# Nanobody design against a Pseudomonas serralysin-family protein

The target is the peptidase M10 serralysin C-terminal domain-containing protein of Pseudomonas.

Target sequence: MLHGGDGEDSLNGGNGHDLLDGGAGLDWLSGGPGRDTFLFSAVADSTPDAADWIVDFVSGQDTIDLTGITGGAGLHFVETFSGRAGEAMLGYDLQVDFSGDGLVDFRVYTVGQAAVTDIVA

Starting nanobody, numbered sequentially along the chain: EVQLLESGGGLVQAGDSLRLSCAASGRTLSDYVVGWFRQAPGKEREFVAAIFWRVGVTYYADSVKGRFTISRDNAKNTVYLQMNSLKPEDTAIYYCAALDIRTGGPLFREESYQYWGQGTQVTVSS

A model of the two together, with the target as the first chain:
């Protein structure tokens, strides 16, 4: 398990199954080979103005874990925000409207496009 | 503002190697992804390779994997593209581009990149 804390951090898990938590601020996250979990425990961990980058995401192997924010309540994946809290859009990034104001308040970029099944919320 | 200047292009034979350089000025590249794109005659500009400057992680188009290597030199604020085992289909104008990480966007799409060099010609004879 790797923790970045506050500020801009660069985390590299290396080989094996890693758990990465960049914390607040813009972070650069690399899981490396293996099945890796990228943990986000607060909306402030990855805001649109300071969004984290997962630079080597592998769909079907790696996981983005948002249960620390959602409490396990899940997300509702949509193609456009309607103003309902917990709506998410997935493409070259993960965008979530946790507050329900129709605006993105959480964003994570991935190199290697994630699928809905890679997100645990 | 970032200014990018490519160099190192030229005419080579199939099987040869060539190294392109992309020198940056105006700002350091620490908060950028630096990519190479190429445009063959009559074709759309396509992604070749990219490097996340701060962390050094690299990404390649399938067509160049194993033959091309992207690297960086922090002291010179310069990105390199080492092109080995060149083929006639590698003939193109090669462009260096920079993506501001705060803007974001997919690495393989030219629309994600805010700054562009003027390009350098690479011609590979059969």
């Amino acid at each position: 398990m790797l923790h970045g804390g506050d500020g801009e951090d660069s985390l590299n898990g290396g080989n094996g199954h890693d758990l990465l938590d960049g914390g607040a601020g813009l972070d650069w996250l690399s899981g490396g080979p293996g099945r890796d979990t990228f943990l986000f425990s607060a909306v402030a961990d990855s805001t649109p103005d300071a969004a984290d980058w997962i630079v080597d995401f592998v769909s079907g192997q790696d996981t983005i874990d948002l249960t620390g924010i959602t409490g396990g309540a899940g997300l509702h994946f949509v193609e456009t925000f309607s103003g309902r809290a917990g709506e998410a859009m997935l493409g070259y990034d993960l965008q979530v409207d946790f507050s329900g104001d129709g605006l993105v308040d959480f964003r994570v970029y991935t190199v290697g496009q994630a699928a809905v099944t890679d997100i645990v919320a | 503002e970032v200014q990018l200047l490519e160099s190192g292009g030229g005419l080579v034979q199939a099987g040869d190697s060539l190294r392109l350089s992309c020198a940056a000025s105006g700002r350091t590249l620490s908060d950028y992804v630096v990519g190479w794109f190429r445009q063959a005659p009559g074709k759309e500009r396509e992604f070749v390779a990219a490097i996340f400057w701060r962390v050094g992680v690299t990404y390649y188009a399938d067509s160049v994997k194993g033959r091309f290597t992207i690297s960086r030199d922090n002291a010179k604020n310069t990105v390199y593209l080492q092109m080995n085992s060149l083929k006639p289909e590698d003939t193109a104008i090669y462009y260096c581009a920079a993506l501001d990480i705060r803007t974001g966007g997919p690495l393989f799409r030219e629309e994600s990149y805010q700054y562009w060099g003027q390009g350098t010609q690479v011609t590979v004879s059969s």

All structures and outcomes here are computed, so every effect on binding is a prediction, not a measurement.

## The start of CDR3

Trial 1 changes L to F at position 99 and I to F at position 101 of the binder. Neither old residue has known contacts, because the starting design cannot be placed reliably on the target. The variant ranks worse than the parent, meaning the best design so far, and is dropped. It too lacks a reliable placement, so contacts offer no explanation.

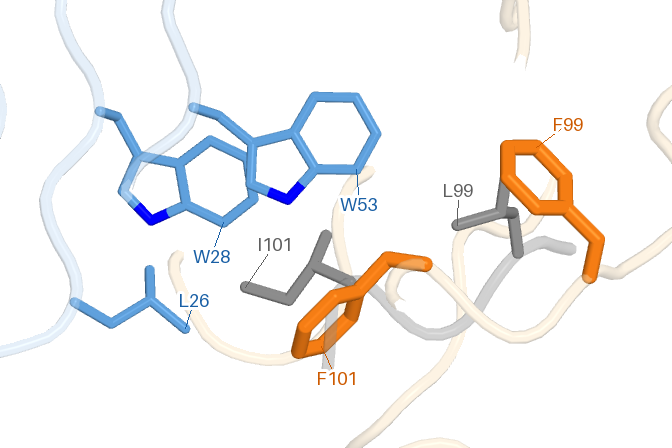
Binder changes L to F at 99 and I to F at 101 near target L26, W28 and W53, with old side chains gray, new ones orange and target residues blue. These views use one predicted model apiece and draw its polar contacts as dashes; only those that persist from model to model count as bonds in the text.

Trial 2 changes R to Y at position 102, exchanging a positive charge with no known partner for an aromatic ring. Binding is predicted to be weaker, and the parent stays. The position of the nanobody on the target remains uncertain.

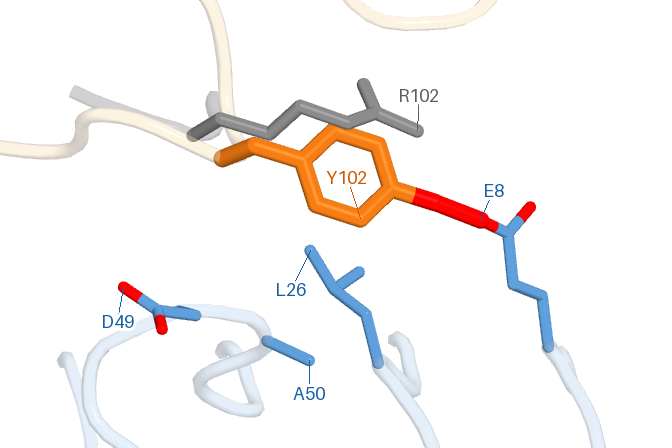
R to Y at binder position 102, with target E8, L26, D49 and A50.

## CDR2 and the middle of CDR3

Trial 3 changes V to I at position 55 in CDR2 and R to T at position 109 in CDR3, both without established contacts. The variant ranks far better and becomes the parent. A credible complex now appears, in which binder I55 packs against W28 on a target strand, while binder T109 has no consistent partner. The extra carbon of isoleucine may improve the fit against the indole ring, but this trial cannot separate the two changes.

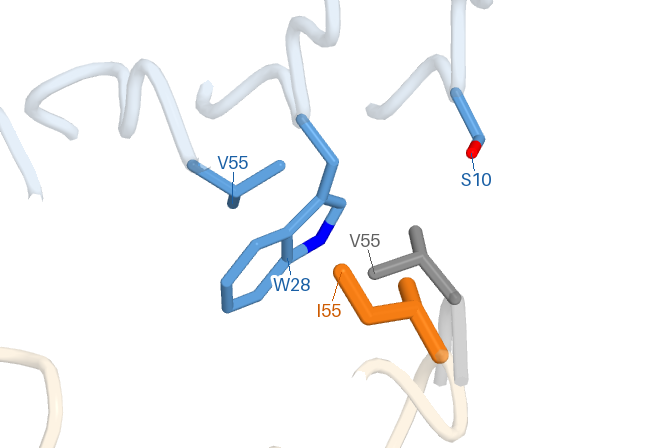
V to I at binder position 55, with target S10, W28 and V55.

Trial 4 changes P to G at position 106 in CDR3, removing a ring that rests against Y92 in a target loop. This design is predicted to bind more tightly and is carried forward. Glycine only grazes Y92, but binder T109 gains a hydrogen bond to that tyrosine. A smaller, more flexible residue probably lets the loop settle where this bond can form.

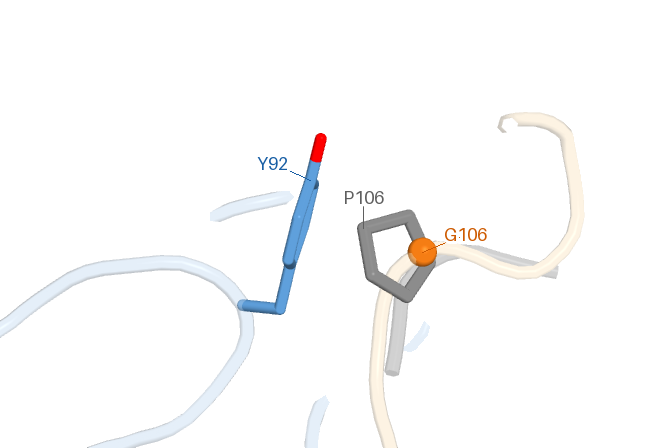
P to G at binder position 106, beside target Y92.

Trial 5 changes F to P at position 52 in CDR2, where the phenyl ring lies against target W28, W53 and V111. The result ranks far worse and is discarded. No dependable binding arrangement remains. Proline cannot span the same hydrophobic surface, and its constrained backbone may also distort CDR2.

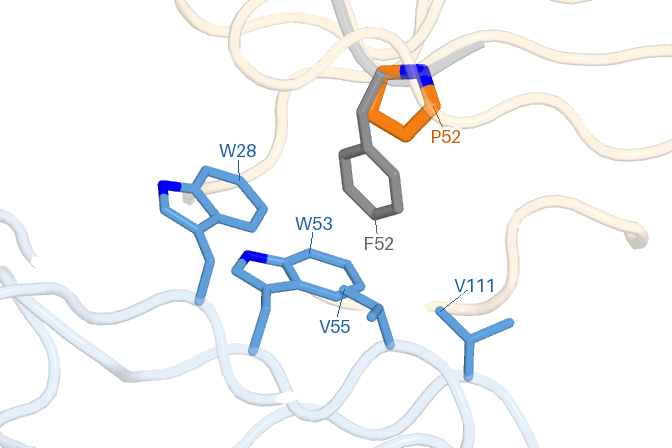
F to P at binder position 52, laid onto the earlier design's pose, with target W28, W53, V55 and V111.

Trial 6 changes G to V at position 104, a CDR3 residue in light contact with target W53 and Y109. Predicted binding is much weaker, so glycine stays. The variant cannot be placed with confidence, which suggests that the loop lacks room for a branched side chain or needs a backbone shape that glycine allows.

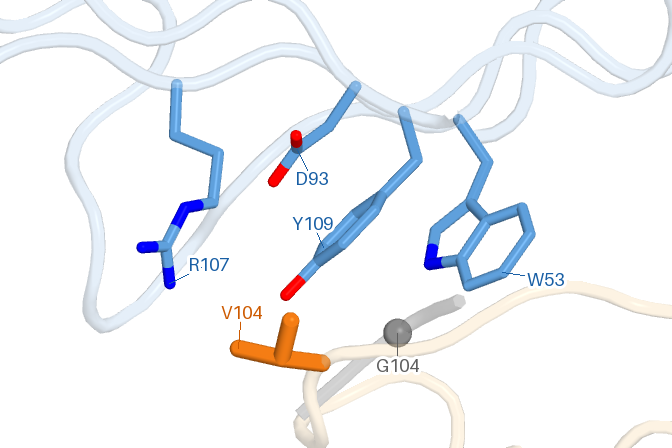
G to V at binder position 104, with target W53, D93, R107 and Y109.

## CDR1, position 55 and the CDR3 glycines

Trial 7 changes Y to F at position 32 and V to I at position 33, two CDR1 residues with no lasting target contact. The pair ranks worse and is not kept. Binder F32 still has no partner, while I33 reaches target W53 and binder L107 loses its packing against that same ring. The new contact may come at the expense of a more useful one, although the lost hydroxyl at 32 could also matter.

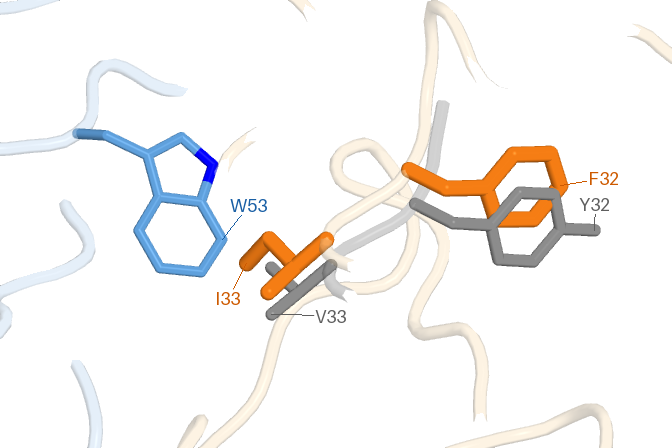
Y to F at binder position 32 and V to I at 33, with target W53.

Trial 8 changes I to L at position 55, moving the branch point of the side chain that sits against target W28. The variant is predicted to bind much more weakly, and the parent stands.

Leucine still meets W28, and binder F52, R54 and L99 gain packing against target V55, W28 and W53, respectively. However, two hydrogen bonds disappear: the backbone bond between binder R102 and target Y109, and the bond between binder T109 and target Y92. The altered shape seems to shift the nanobody, gaining packing at the cost of polar anchors in CDR3.

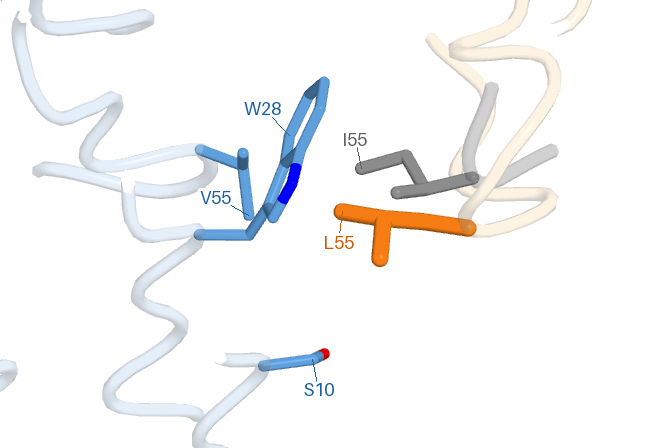
I to L at binder position 55, with target S10, W28 and V55.

Trial 9 changes G to R at position 105, where the glycine brushes target W53 and Y92. It ranks far worse and is set aside. The complex is no longer well defined, perhaps because a long, charged side chain does not fit where CDR3 passes these aromatic rings.

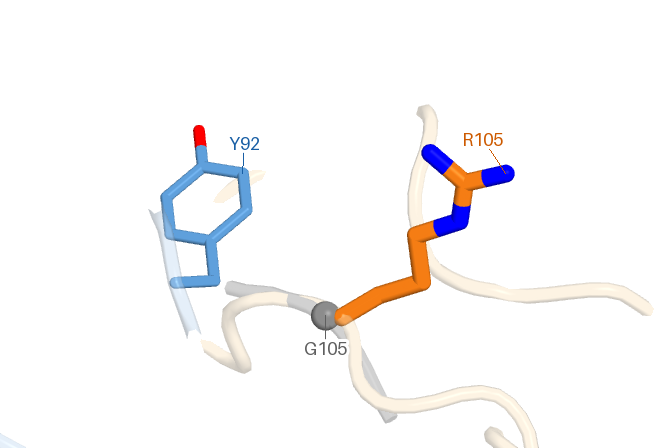
G to R at binder position 105, laid onto the earlier design's pose, with target Y92.

Trial 10 changes I to V at position 55, restoring the starting residue opposite target W28. Much weaker binding is predicted, and isoleucine is retained. The reliable placement is lost even with binder T109 and G106 present, which isolates I55 as important to the gain first seen in trial 3. Given the leucine result, this site appears to need both the length and the branching of isoleucine.

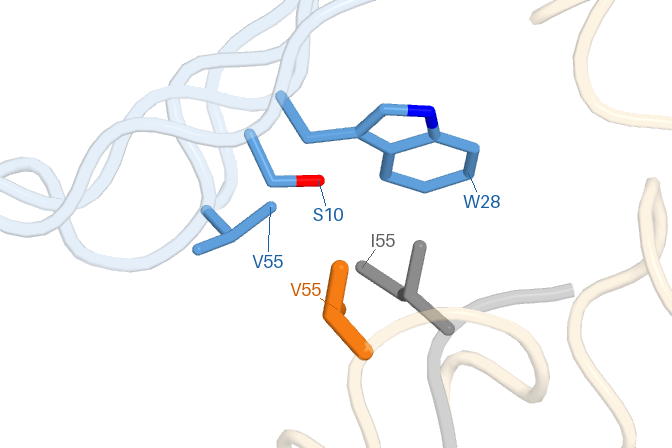
I to V at binder position 55, with target S10, W28 and V55.

Trial 11 changes G to L at position 106, which has only a glancing contact with target Y92. The design ranks worse, leaving the parent in place. Leucine packs against Y92, but the hydrogen bond from binder T109 to that residue is lost. Proline shows the same pattern, so bulk at 106 probably obstructs the more valuable interaction.

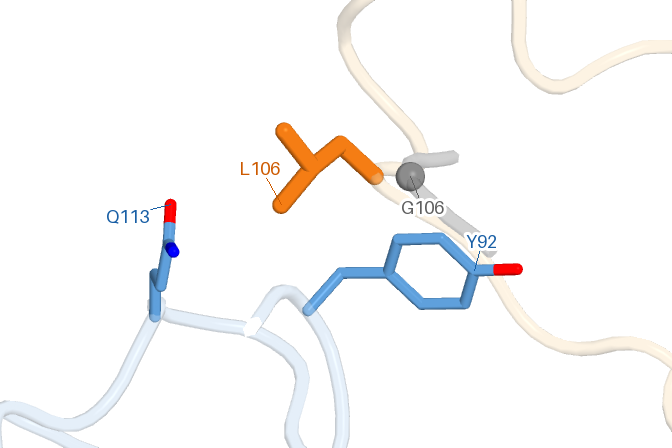
G to L at binder position 106, with target Y92 and Q113.

## Side chains along CDR3 and CDR2

Trial 12 changes I to W at position 101 and L to F at position 107. Binder I101 lies against target W28 and W53 and makes a backbone hydrogen bond to the latter, while L107 contacts target W53 and V111. The variant is predicted to bind far more weakly and is rejected. It has no settled position on the target. Larger rings may overcrowd the area around W53, but either change could be responsible.

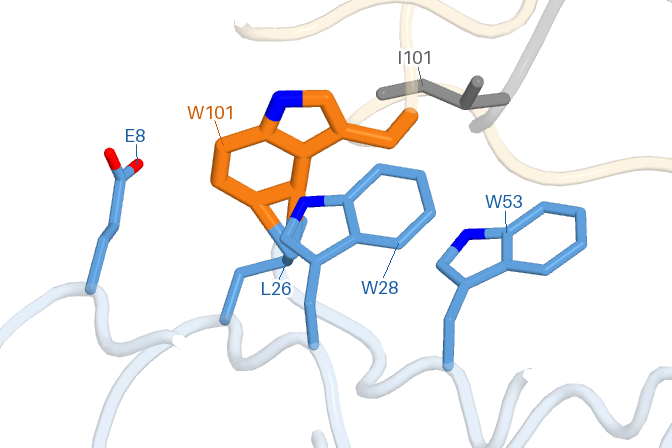
I to W at binder position 101, with target E8, L26, W28 and W53.

Trial 13 changes Y to E at position 59 in CDR2 and G to I at position 105. The tyrosine hydrogen-bonds to the backbone of target V55 and packs against V111, and the glycine lightly touches target W53 and Y92. Together the changes rank far worse, and neither is kept. No trustworthy complex emerges. Glutamate would put a charge beside hydrophobic residues and cannot normally donate a hydrogen bond, while isoleucine may crowd the loop.

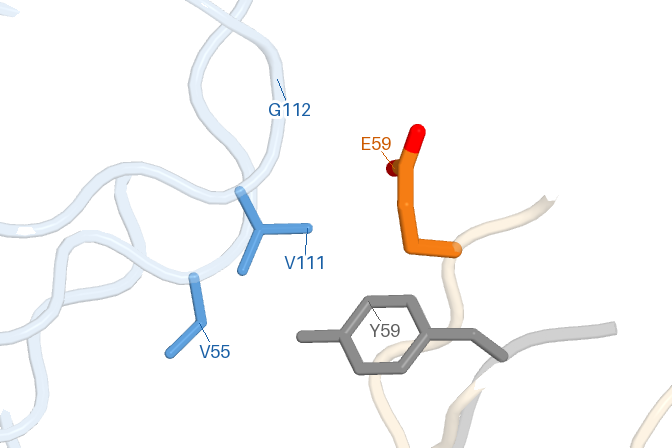
Y to E at binder position 59, with target V55, V111 and G112.

Trial 14 changes G to V at position 105 alone, again beside target W53 and Y92. The prediction is for much weaker binding, so the parent is unchanged. As with arginine and isoleucine, the placement becomes unreliable. Since even a small neutral side chain has this effect, the likely requirement is glycine's minimal size or backbone freedom.

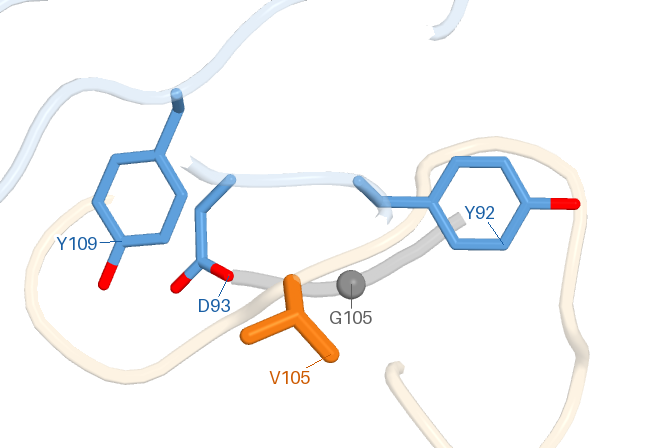
G to V at binder position 105, with target Y92, D93 and Y109.

Trial 15 changes R to N at position 102, which forms a backbone hydrogen bond with Y109 on a target strand. The variant ranks about the same and does not replace the parent. Asparagine keeps the bond, suggesting that arginine's length and charge contribute little here.

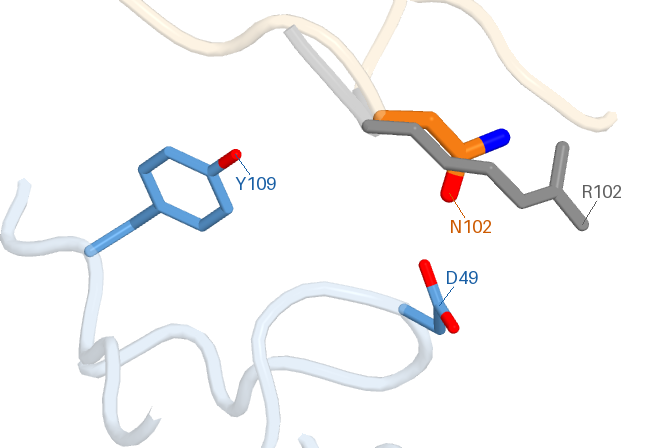
R to N at binder position 102, with target D49 and Y109.

Trial 16 changes I to M at position 101, the residue against target W28 and W53, and G to M at position 106, next to target Y92. This pair ranks far worse and is abandoned. The model no longer places the nanobody confidently. Flexible methionine may fit the tryptophans less snugly, and bulk at 106 is already disfavored, but the two effects cannot be told apart.

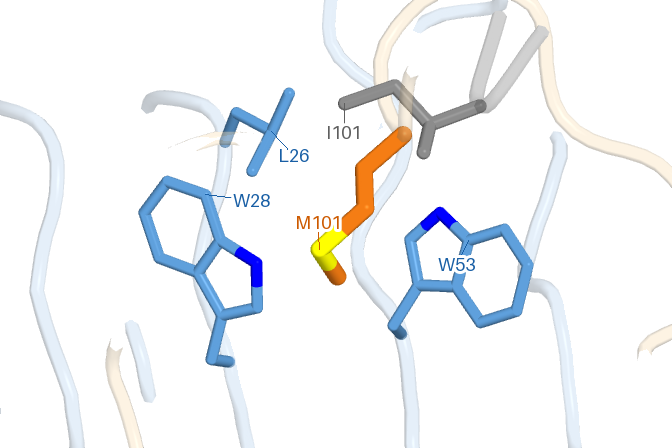
I to M at binder position 101, with target L26, W28 and W53.

Trial 17 changes W to V at position 53 in CDR2 and R to Y at position 102. The binder's W53 has no stable target contact, and its R102 makes the backbone bond to target Y109. The design is predicted to bind more tightly and becomes the parent.

Binder Y102 preserves that bond and adds packing against L26 in a target loop. Binder V53 has no regular partner, but neighboring F52 now reaches target V55. The new ring contact or a less crowded CDR2 could explain the gain. Tyrosine at 102 ranks worse in trial 2, so any benefit from it apparently depends on the other changes present.

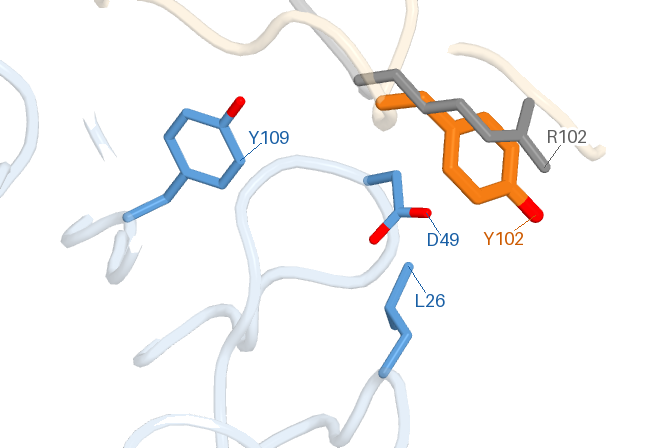
R to Y at binder position 102, with target L26, D49 and Y109.

Trial 18 changes S to T at position 112 in CDR3, where serine just reaches target Y92. Predicted binding is essentially unchanged, and serine stays. Threonine packs more fully against Y92, but this contact seems to add little.

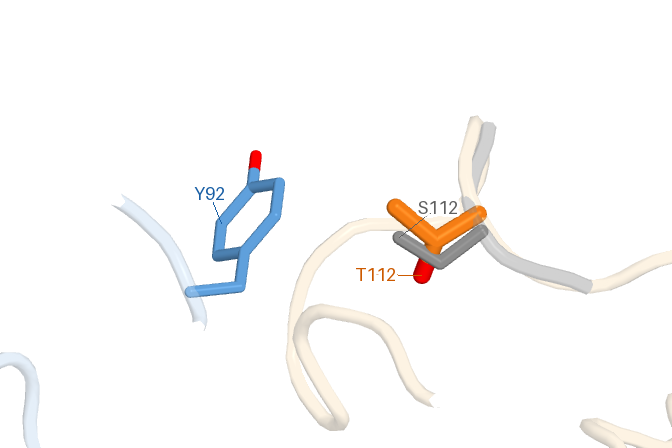
S to T at binder position 112, beside target Y92.

## The interface as a whole

The best design comes from trial 17. It carries W to V at 53, V to I at 55, R to Y at 102, P to G at 106 and R to T at 109. It ranks far better than the start, and its predicted interface is of moderate confidence.

Final sequence: EVQLLESGGGLVQAGDSLRLSCAASGRTLSDYVVGWFRQAPGKEREFVAAIFVRIGVTYYADSVKGRFTISRDNAKNTVYLQMNSLKPEDTAIYYCAALDIYTGGGLFTEESYQYWGQGTQVTVSS

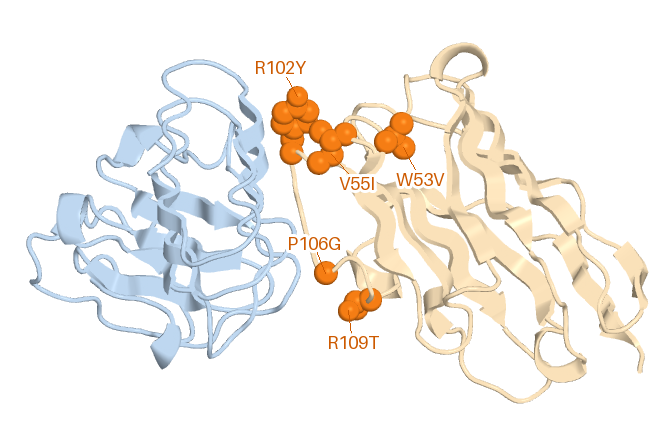
The final complex, with the target pale blue, the binder pale orange and side chains that differ from the start as orange spheres.

The predictions favor closely fitted hydrophobic side chains over target W28, W53, V55 and V111. Binder F52 touches all four, I55 and I101 meet W28, L107 meets W53 and V111, and F108 adds to the cover of V111. Position 55 is particularly selective, preferring isoleucine to both valine and leucine. The case for I101 and L107 is less direct, since their replacements come only in paired changes.

Polar contacts appear to hold this packing in register. Binder Y59 hydrogen-bonds to the backbone of target V55, T109 hydrogen-bonds to target Y92, and R54 forms a salt bridge with target E8, though that bridge is untested. Backbone hydrogen bonds join binder I101 to target W53, and binder Y102 and T103 to target Y109. Position 102 accepts varied side chains in this complex, with tyrosine favored in combination with valine at 53.

The predictions also favor glycine at binder positions 104, 105 and 106. They argue against bulk in that stretch, against proline at 52, and against extra packing that costs the CDR3 hydrogen bonds to target Y92 and Y109.